Client: A methionine sits among the glutamates of the first helix of my target, a rat S100 calcium-binding protein.

The target sequence is: MAQNLTSTEQEIMELLMILQEFSVKKIDKLDVQEVKRLFREELPNFLKAMDEATKNKILNDKGKEMPFDEIWDMIGRMALEYRKKNSNALKD

My starting minibinder, 81 residues long, is: SSEAREEFIRGFFELIDLLKQIDAQGPNASDELIDAFAAAYRFLRRSEGAAKFGPRIDAILERVREFAGEGVYREILRRAA

Co-folded model of the target and the binder:
Amino acid sequence: MAQNLTSTEQEIMELLMILQEFSVKKIDKLDVQEVKRLFREELPNFLKAMDEATKNKILNDKGKEMPFDEIWDMIGRMALEYRKKNSNALKD
Amino acid sequence: SSEAREEFIRGFFELIDLLKQIDAQGPNASDELIDAFAAAYRFLRRSEGAAKFGPRIDAILERVREFAGEGVYREILRRAA
Repeated sequence: MAQNLTSTEQEIMELLMILQEFSVKKIDKLDVQEVKRLFREELPNFLKAMDEATKNKILNDKGKEMPFDEIWDMIGRMALEYRKKNSNALKD
Repeated sequence: SSEAREEFIRGFFELIDLLKQIDAQGPNASDELIDAFAAAYRFLRRSEGAAKFGPRIDAILERVREFAGEGVYREILRRAA
């Protein structure tokens, strides 16, 4: 069943297209190496803004694969944290 | 346009589905699957969306080389030309 997507929905689907590119070994999941590439290539400013404890937990959890719903939740949390830490820039 | 953008999104995920099928068949990917992949790839590369997403579409094609080998990869390129 085909349905017309709103502009916002199209933006969200394009984000999923980007995530899908990094899913090499197991489609719809990213291993640790793939998550590292995604963050460094697509989200470097968000990654730089993360506290070191959270960053280490994500990047050093060997053997754990991250399904797209967890990655989606993490990206959303990263964006909100970036906004919070950079509120002075937004006020300018 | 909104319609062209939506067609591009649909085509992209069709290409992903075809990649999954190529992964399952490996070097023995069927002629029909190779044709379908090549056609989808050509459509996407010729779309307006390729200005932004071309490198990503090309990365998907490179995964064919990894999953199915050089022969399938080059045959897709030949048919997509």

How should I think about that residue?

Consultant: That is target M17, whose flexible, nonpolar side chain can adapt to neighbours of many shapes. All structures and outcomes here are predicted by a model, not measured in an experiment.

Client: The first step edits the binder with L19M+A59K, in helices 1 and 3. What happens?

Consultant: It ranks lower than the starting design, which remains our template, the best design so far. Neither has a reliable placement on the target, so contacts cannot explain the difference.

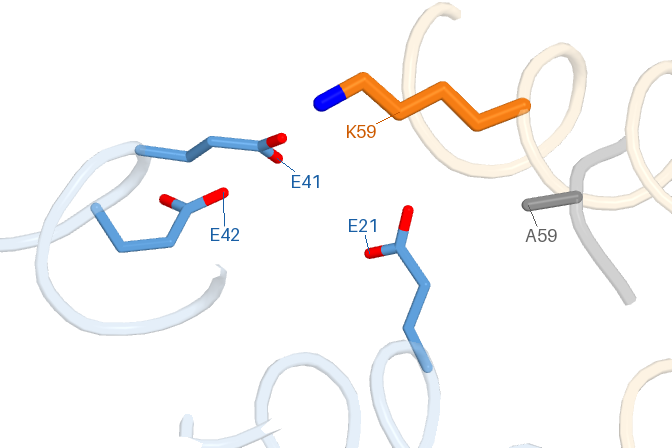
A59K near target E21, E41 and E42, with the old side chain gray, the new one orange and target residues blue. Only one of the repeated predictions is pictured each time, with dashes for its possible hydrogen bonds; a bond that most other predictions lack is treated as absent in the text.

Client: What about E3M+L19M, both in helix 1?

Consultant: This pair scores below the template. It removes a negative charge and adds flexible, greasy side chains, but no definite interface emerges.

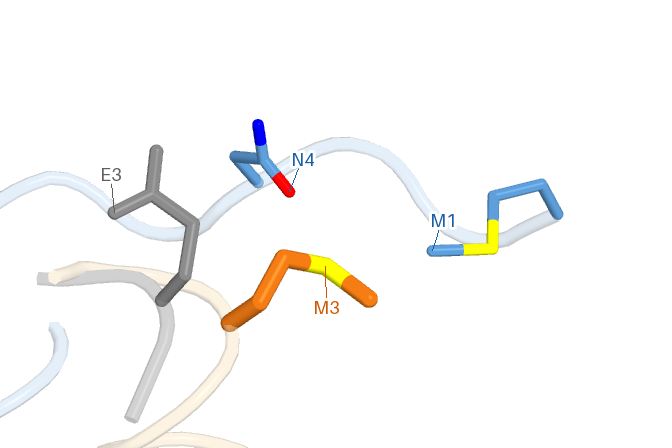
E3M with target M1 and N4.

Client: And I9E+L19M+F53W?

Consultant: Predicted affinity is lower. Helix 1 gains an acid and helix 3 a larger aromatic ring, but the binder's position stays uncertain, and no single edit can be blamed.

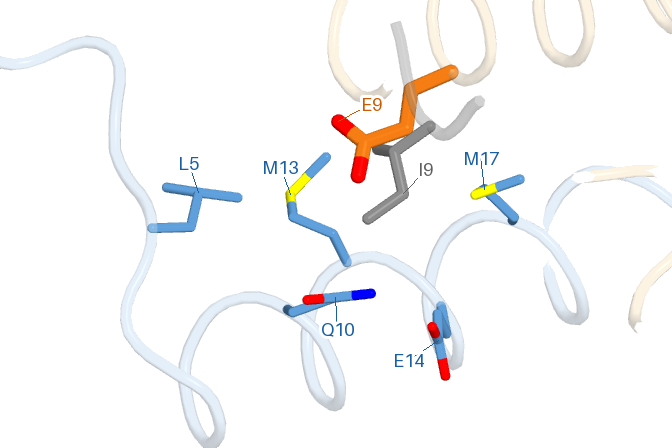
I9E with target Q10, M13, E14 and M17.

Client: How does R5K+I9S+R63L fare?

Consultant: It is expected to hurt. Binder position 5 stays positive, 9 becomes small and polar, and 63 in helix 3 loses its charge. There are no dependable contacts to interpret.

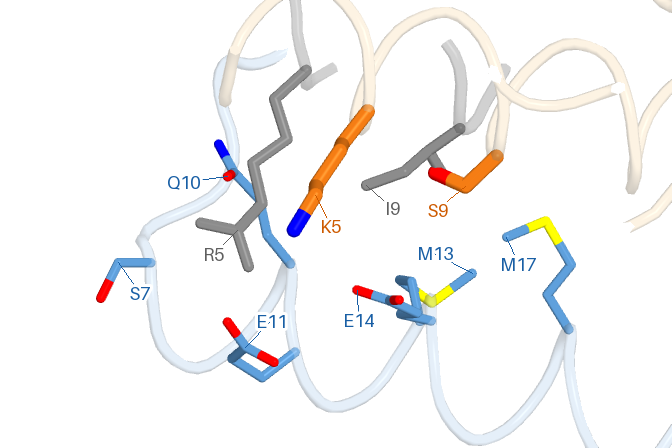
I9S+R5K with target Q10, M13, E14 and M17.

Client: Suppose the step is I9V+F13K+R56N.

Consultant: That ranks lower, with the docking still unresolved. Losing a ring from helix 1 and a positive charge from helix 3 might remove useful chemistry, though that is conjecture.

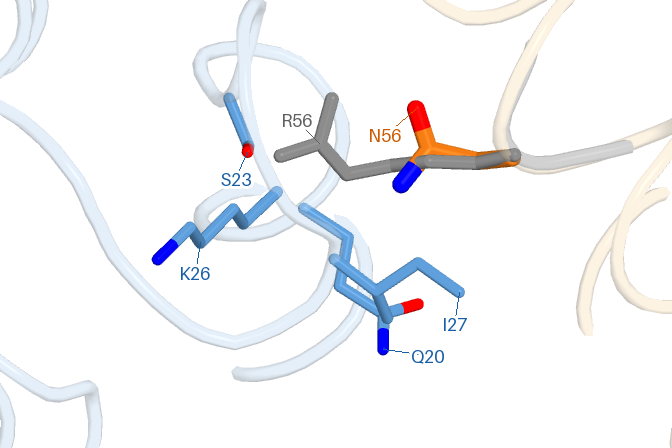
R56N with target Q20, S23, K26 and I27, the old binder overlaid on the new pose.

Client: What does I16E+F53L+A59S do?

Consultant: It is predicted to be damaging. Binder positions 16 and 59 turn polar and 53 loses its ring, without producing a convincing complex.

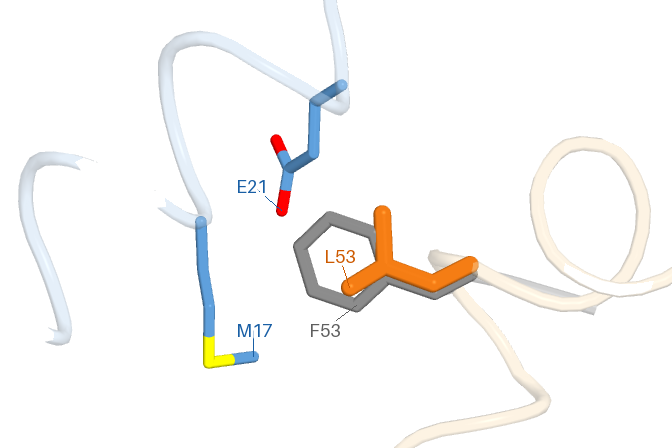
F53L with target M17 and E21, the old binder overlaid on the new pose.

Client: And E6I+K20L+A59G?

Consultant: It scores below the template. Nonpolar side chains replace charges on helix 1, and glycine could loosen helix 3, but the structure is too uncertain to establish a cause.

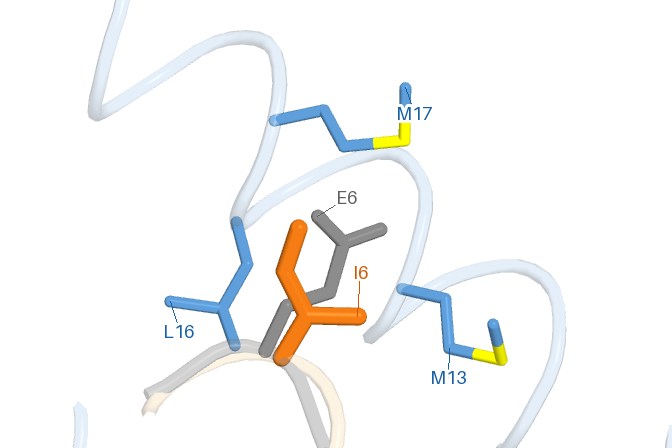
E6I with target M13, L16 and M17, the old binder overlaid on the new pose.

Client: Where does F8L+K20Q+R63Q land?

Consultant: About level with the template, so it is not carried forward. It does have a credible placement, however. Binder L8 rests against target M17, a natural nonpolar pairing, and binder Q63 meets target V24. The binder's new Q20 finds no lasting partner.

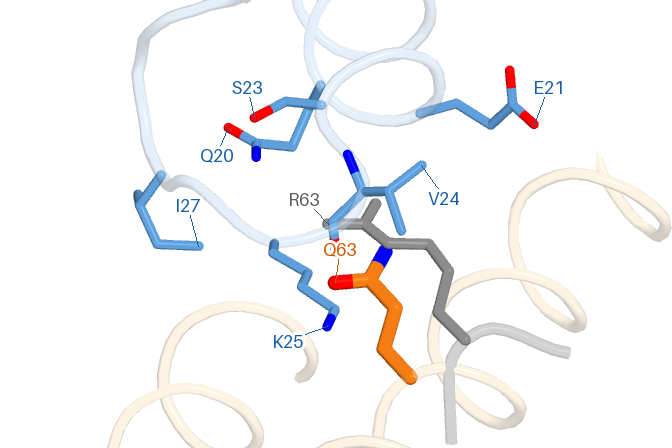
R63Q with target E21, S23, V24 and K25.

Client: What of S2D+E6A+G54A?

Consultant: Those edits are expected to hurt. Aspartate near a helix's start and alanine replacing glycine in helix 3 would generally favor helical structure, yet the binder finds no clear seat on the target.

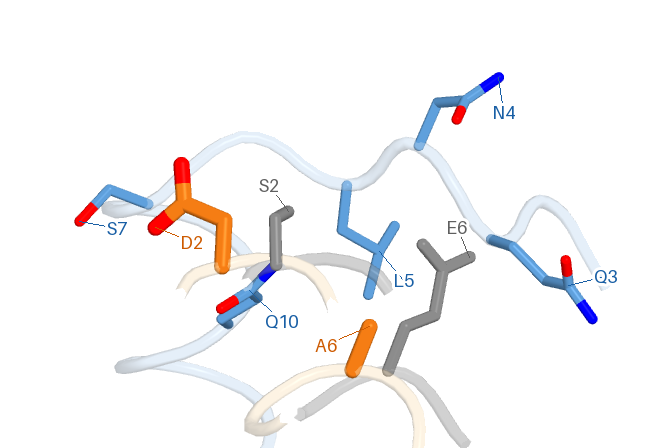
E6A+S2D with target Q3, N4, L5 and Q10.

Client: How about the neighbouring edits F12Q+F13H?

Consultant: The design ranks lower. Making these helix 1 phenylalanines polar may remove surface suited to burial, though no trustworthy contacts confirm it.

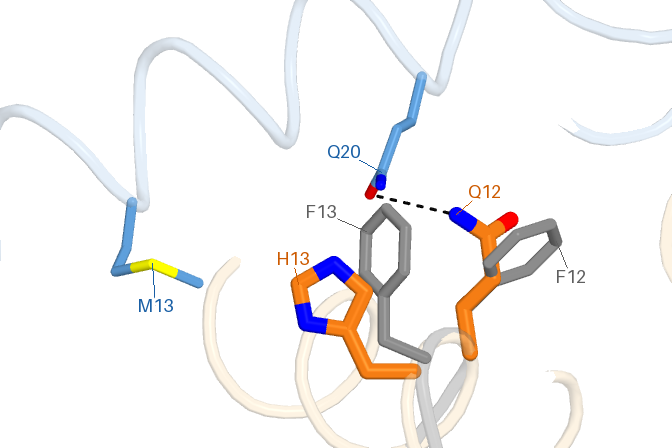
F13H+F12Q with target M13 and Q20, the old binder overlaid on the new pose.

Client: And R5N+F12W+K20N, all in helix 1?

Consultant: They are predicted to be tolerated, ranking about the same, and the template stays. Here an interface takes shape. Binder W12 lies against target M17 and hydrogen bonds to its backbone, binder N5 touches target Q10, and binder N20 just grazes target K25 and I27. A large aromatic seems acceptable at position 12.

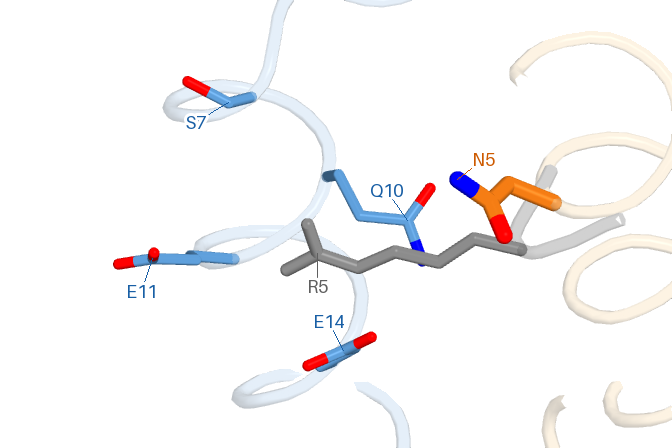
R5N with target S7, Q10, E11 and E14.

Client: What comes of E6R+I9F?

Consultant: Predicted affinity is lower. A charge reversal and an added ring on helix 1 leave the binding arrangement undefined, so the reason is unclear.

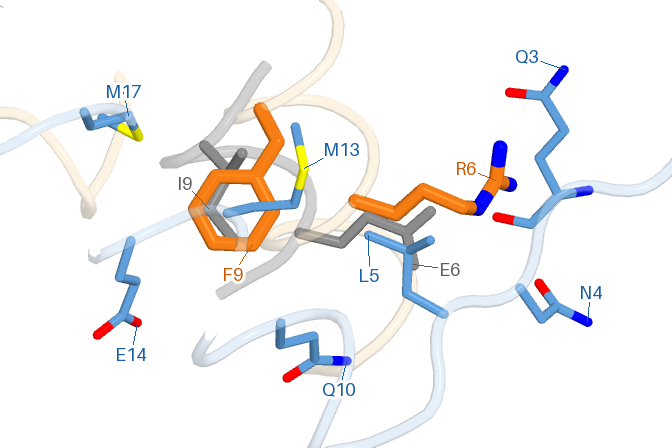
I9F+E6R with target L5, Q10, M13 and M17.

Client: How does I9E+I16T+F53W compare?

Consultant: It ranks far higher and becomes the template. Where the start has no settled interface, binder W53 now lies across target E14, M17 and I18. Binder E9 also leans on target M17, and binder T16 meets target Q20. Tryptophan's broad ring plausibly covers the nonpolar patch, while threonine may suit glutamine's polarity.

Still, I9E+F53W also appears in the losing step with L19M. Those designs differ at both 16 and 19, so the credit belongs to the combination.

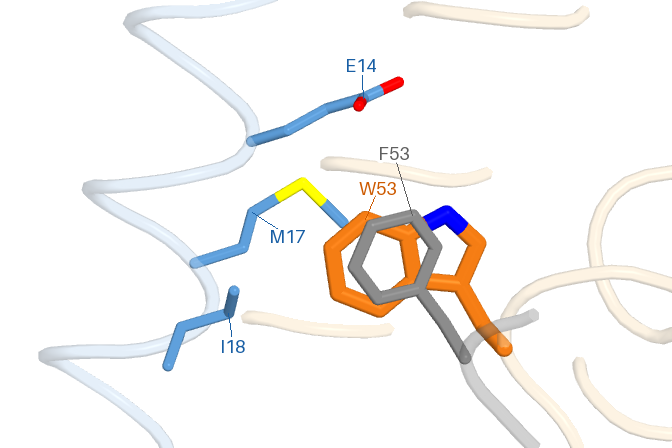
F53W with target E14, M17 and I18.

Client: On that template, what does E6F+L19M+A59K do?

Consultant: It is predicted to be advantageous, and all three edits carry forward. Binder A59 only brushes target E21, whereas K59 forms a salt bridge with target E42. Binder M19 settles against target V24, which leucine scarcely reaches. Binder F6 keeps the contact with target A2 but gives up glutamate's hydrogen bond to the backbone of target Q3.

Charge pairing and closer packing probably outweigh that loss. Since L19M+A59K ranks lower on the starting design, its value appears to depend on the surrounding sequence.

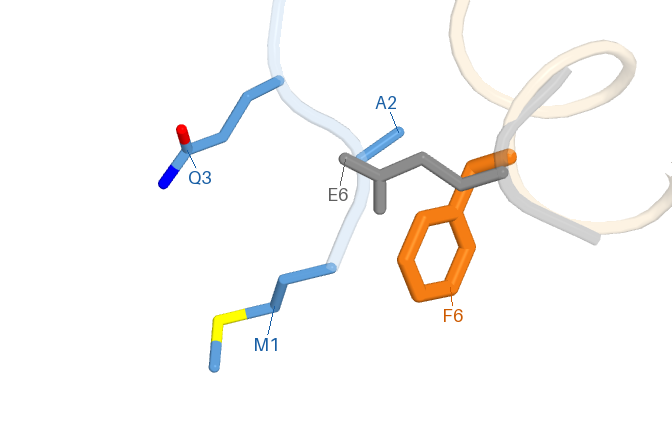
E6F with target M1, A2 and Q3.

Client: And F8D+K59Q+F67K?

Consultant: It scores far below the template and loses its reliable placement. In the template, binder F8 touches target M17, binder K59 pairs with target E42, and binder F67 rests on target V24. Putting charges against nonpolar partners while neutralizing a salt bridge could explain the fall, but the contributions cannot be separated.

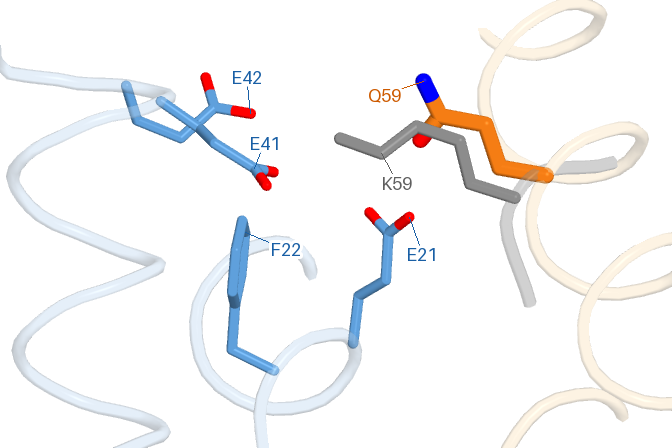
K59Q with target E21, F22, E41 and E42.

Client: What about R63Y+F67G, both in helix 3?

Consultant: Predicted affinity is higher, making this the template. Binder R63 sits close to target R37, positive beside positive. Y63 instead hydrogen bonds to that arginine and fits against it and target E21 and V24. Binder G67 gives up phenylalanine's contact with target V24, while binder K59 gains packing against target E21.

Relief of repulsion is a likely reason, with tyrosine perhaps covering for the missing ring, although neither edit is tested alone.

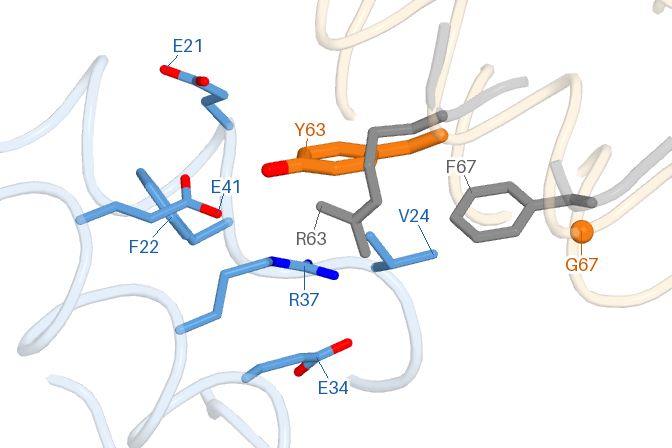
R63Y+F67G with target E21, V24 and R37.

Client: How does F6W+F12Q+D23G fare?

Consultant: It is predicted to be severely damaging, and the binder's position becomes uncertain. These helix 1 edits enlarge the ring beside target A2, remove the ring against target M17, and delete an aspartate that touches target V24 and forms a salt bridge with target K25. Either removal could matter, as could the added bulk.

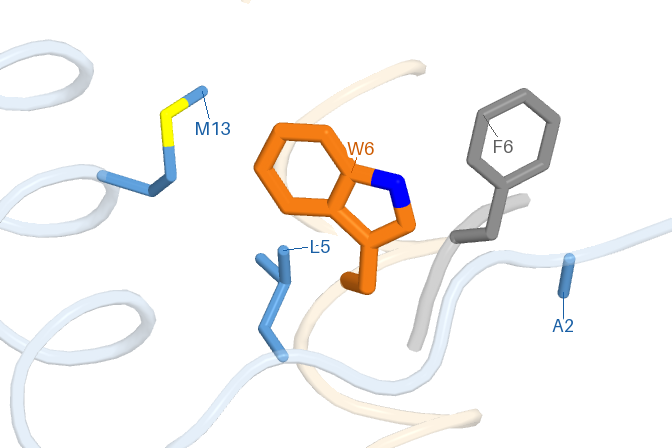
F6W with target A2, L5 and M13, the variant overlaid on the earlier design's pose.

Client: And F8P+F12N+R56L?

Consultant: That ranks far lower, with no dependable complex. Binder F8 and F12 both contact target M17 in the template, and proline may also distort helix 1. In helix 3, binder R56 lies along target I18 and E21 and makes salt bridges with target E21 and E42, which leucine cannot form. Both packing and charge pairing probably suffer.

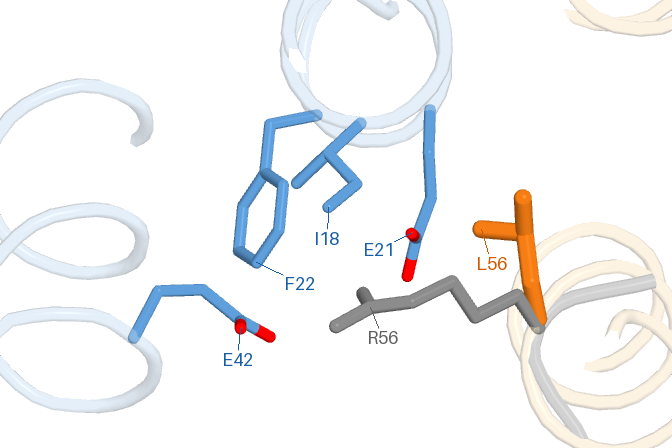
R56L with target I18, E21, F22 and E42, the variant overlaid on the earlier design's pose.

Client: Which design comes out best overall?

Consultant: The template carrying E6F+I9E+I16T+L19M+F53W+A59K+R63Y+F67G. It ranks far higher than the start, and its interface is predicted with confidence.

Its sequence is: SSEARFEFERGFFELTDLMKQIDAQGPNASDELIDAFAAAYRFLRRSEGAAKWGPRIDKILEYVREGAGEGVYREILRRAA

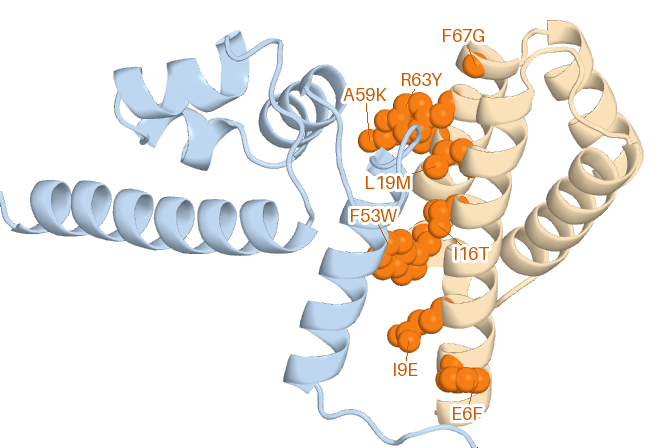
The whole final complex, with the target pale blue, the binder pale orange and side chains that differ from the start as orange spheres.

Client: So what does this target want from a binder?

Consultant: The predictions favor nonpolar, largely aromatic cover for target M17. Binder F8, F12, F13 and W53 supply it, with E9 alongside. Leucine at 8 and tryptophan at 12 also reach that methionine in tolerated combinations.

Around this patch, they favor positive side chains on helix 3 facing the target's acids. Binder K52 pairs with target E14, binder R56 with target E21 and E42, and binder K59 with target E21, E41 and E42. Beside target R37, the preference shifts to a neutral hydrogen bonding ring, binder Y63.

Along helix 1, the favored design sets a small polar T16 against target Q20 and a flexible M19 against target V24. Binder K20 hydrogen bonds to the target's loop backbone at S23 and K26, and acidic binder D23 pairs with target K25. Binder position 67 can do without a side chain when Y63 is present.

The predictions argue against polar residues or proline in place of binder F8, F12 and F13, against neutralizing binder D23, R56 or K59, and against a positive charge beside target R37. Every step combines edits, so each of these preferences remains an inference.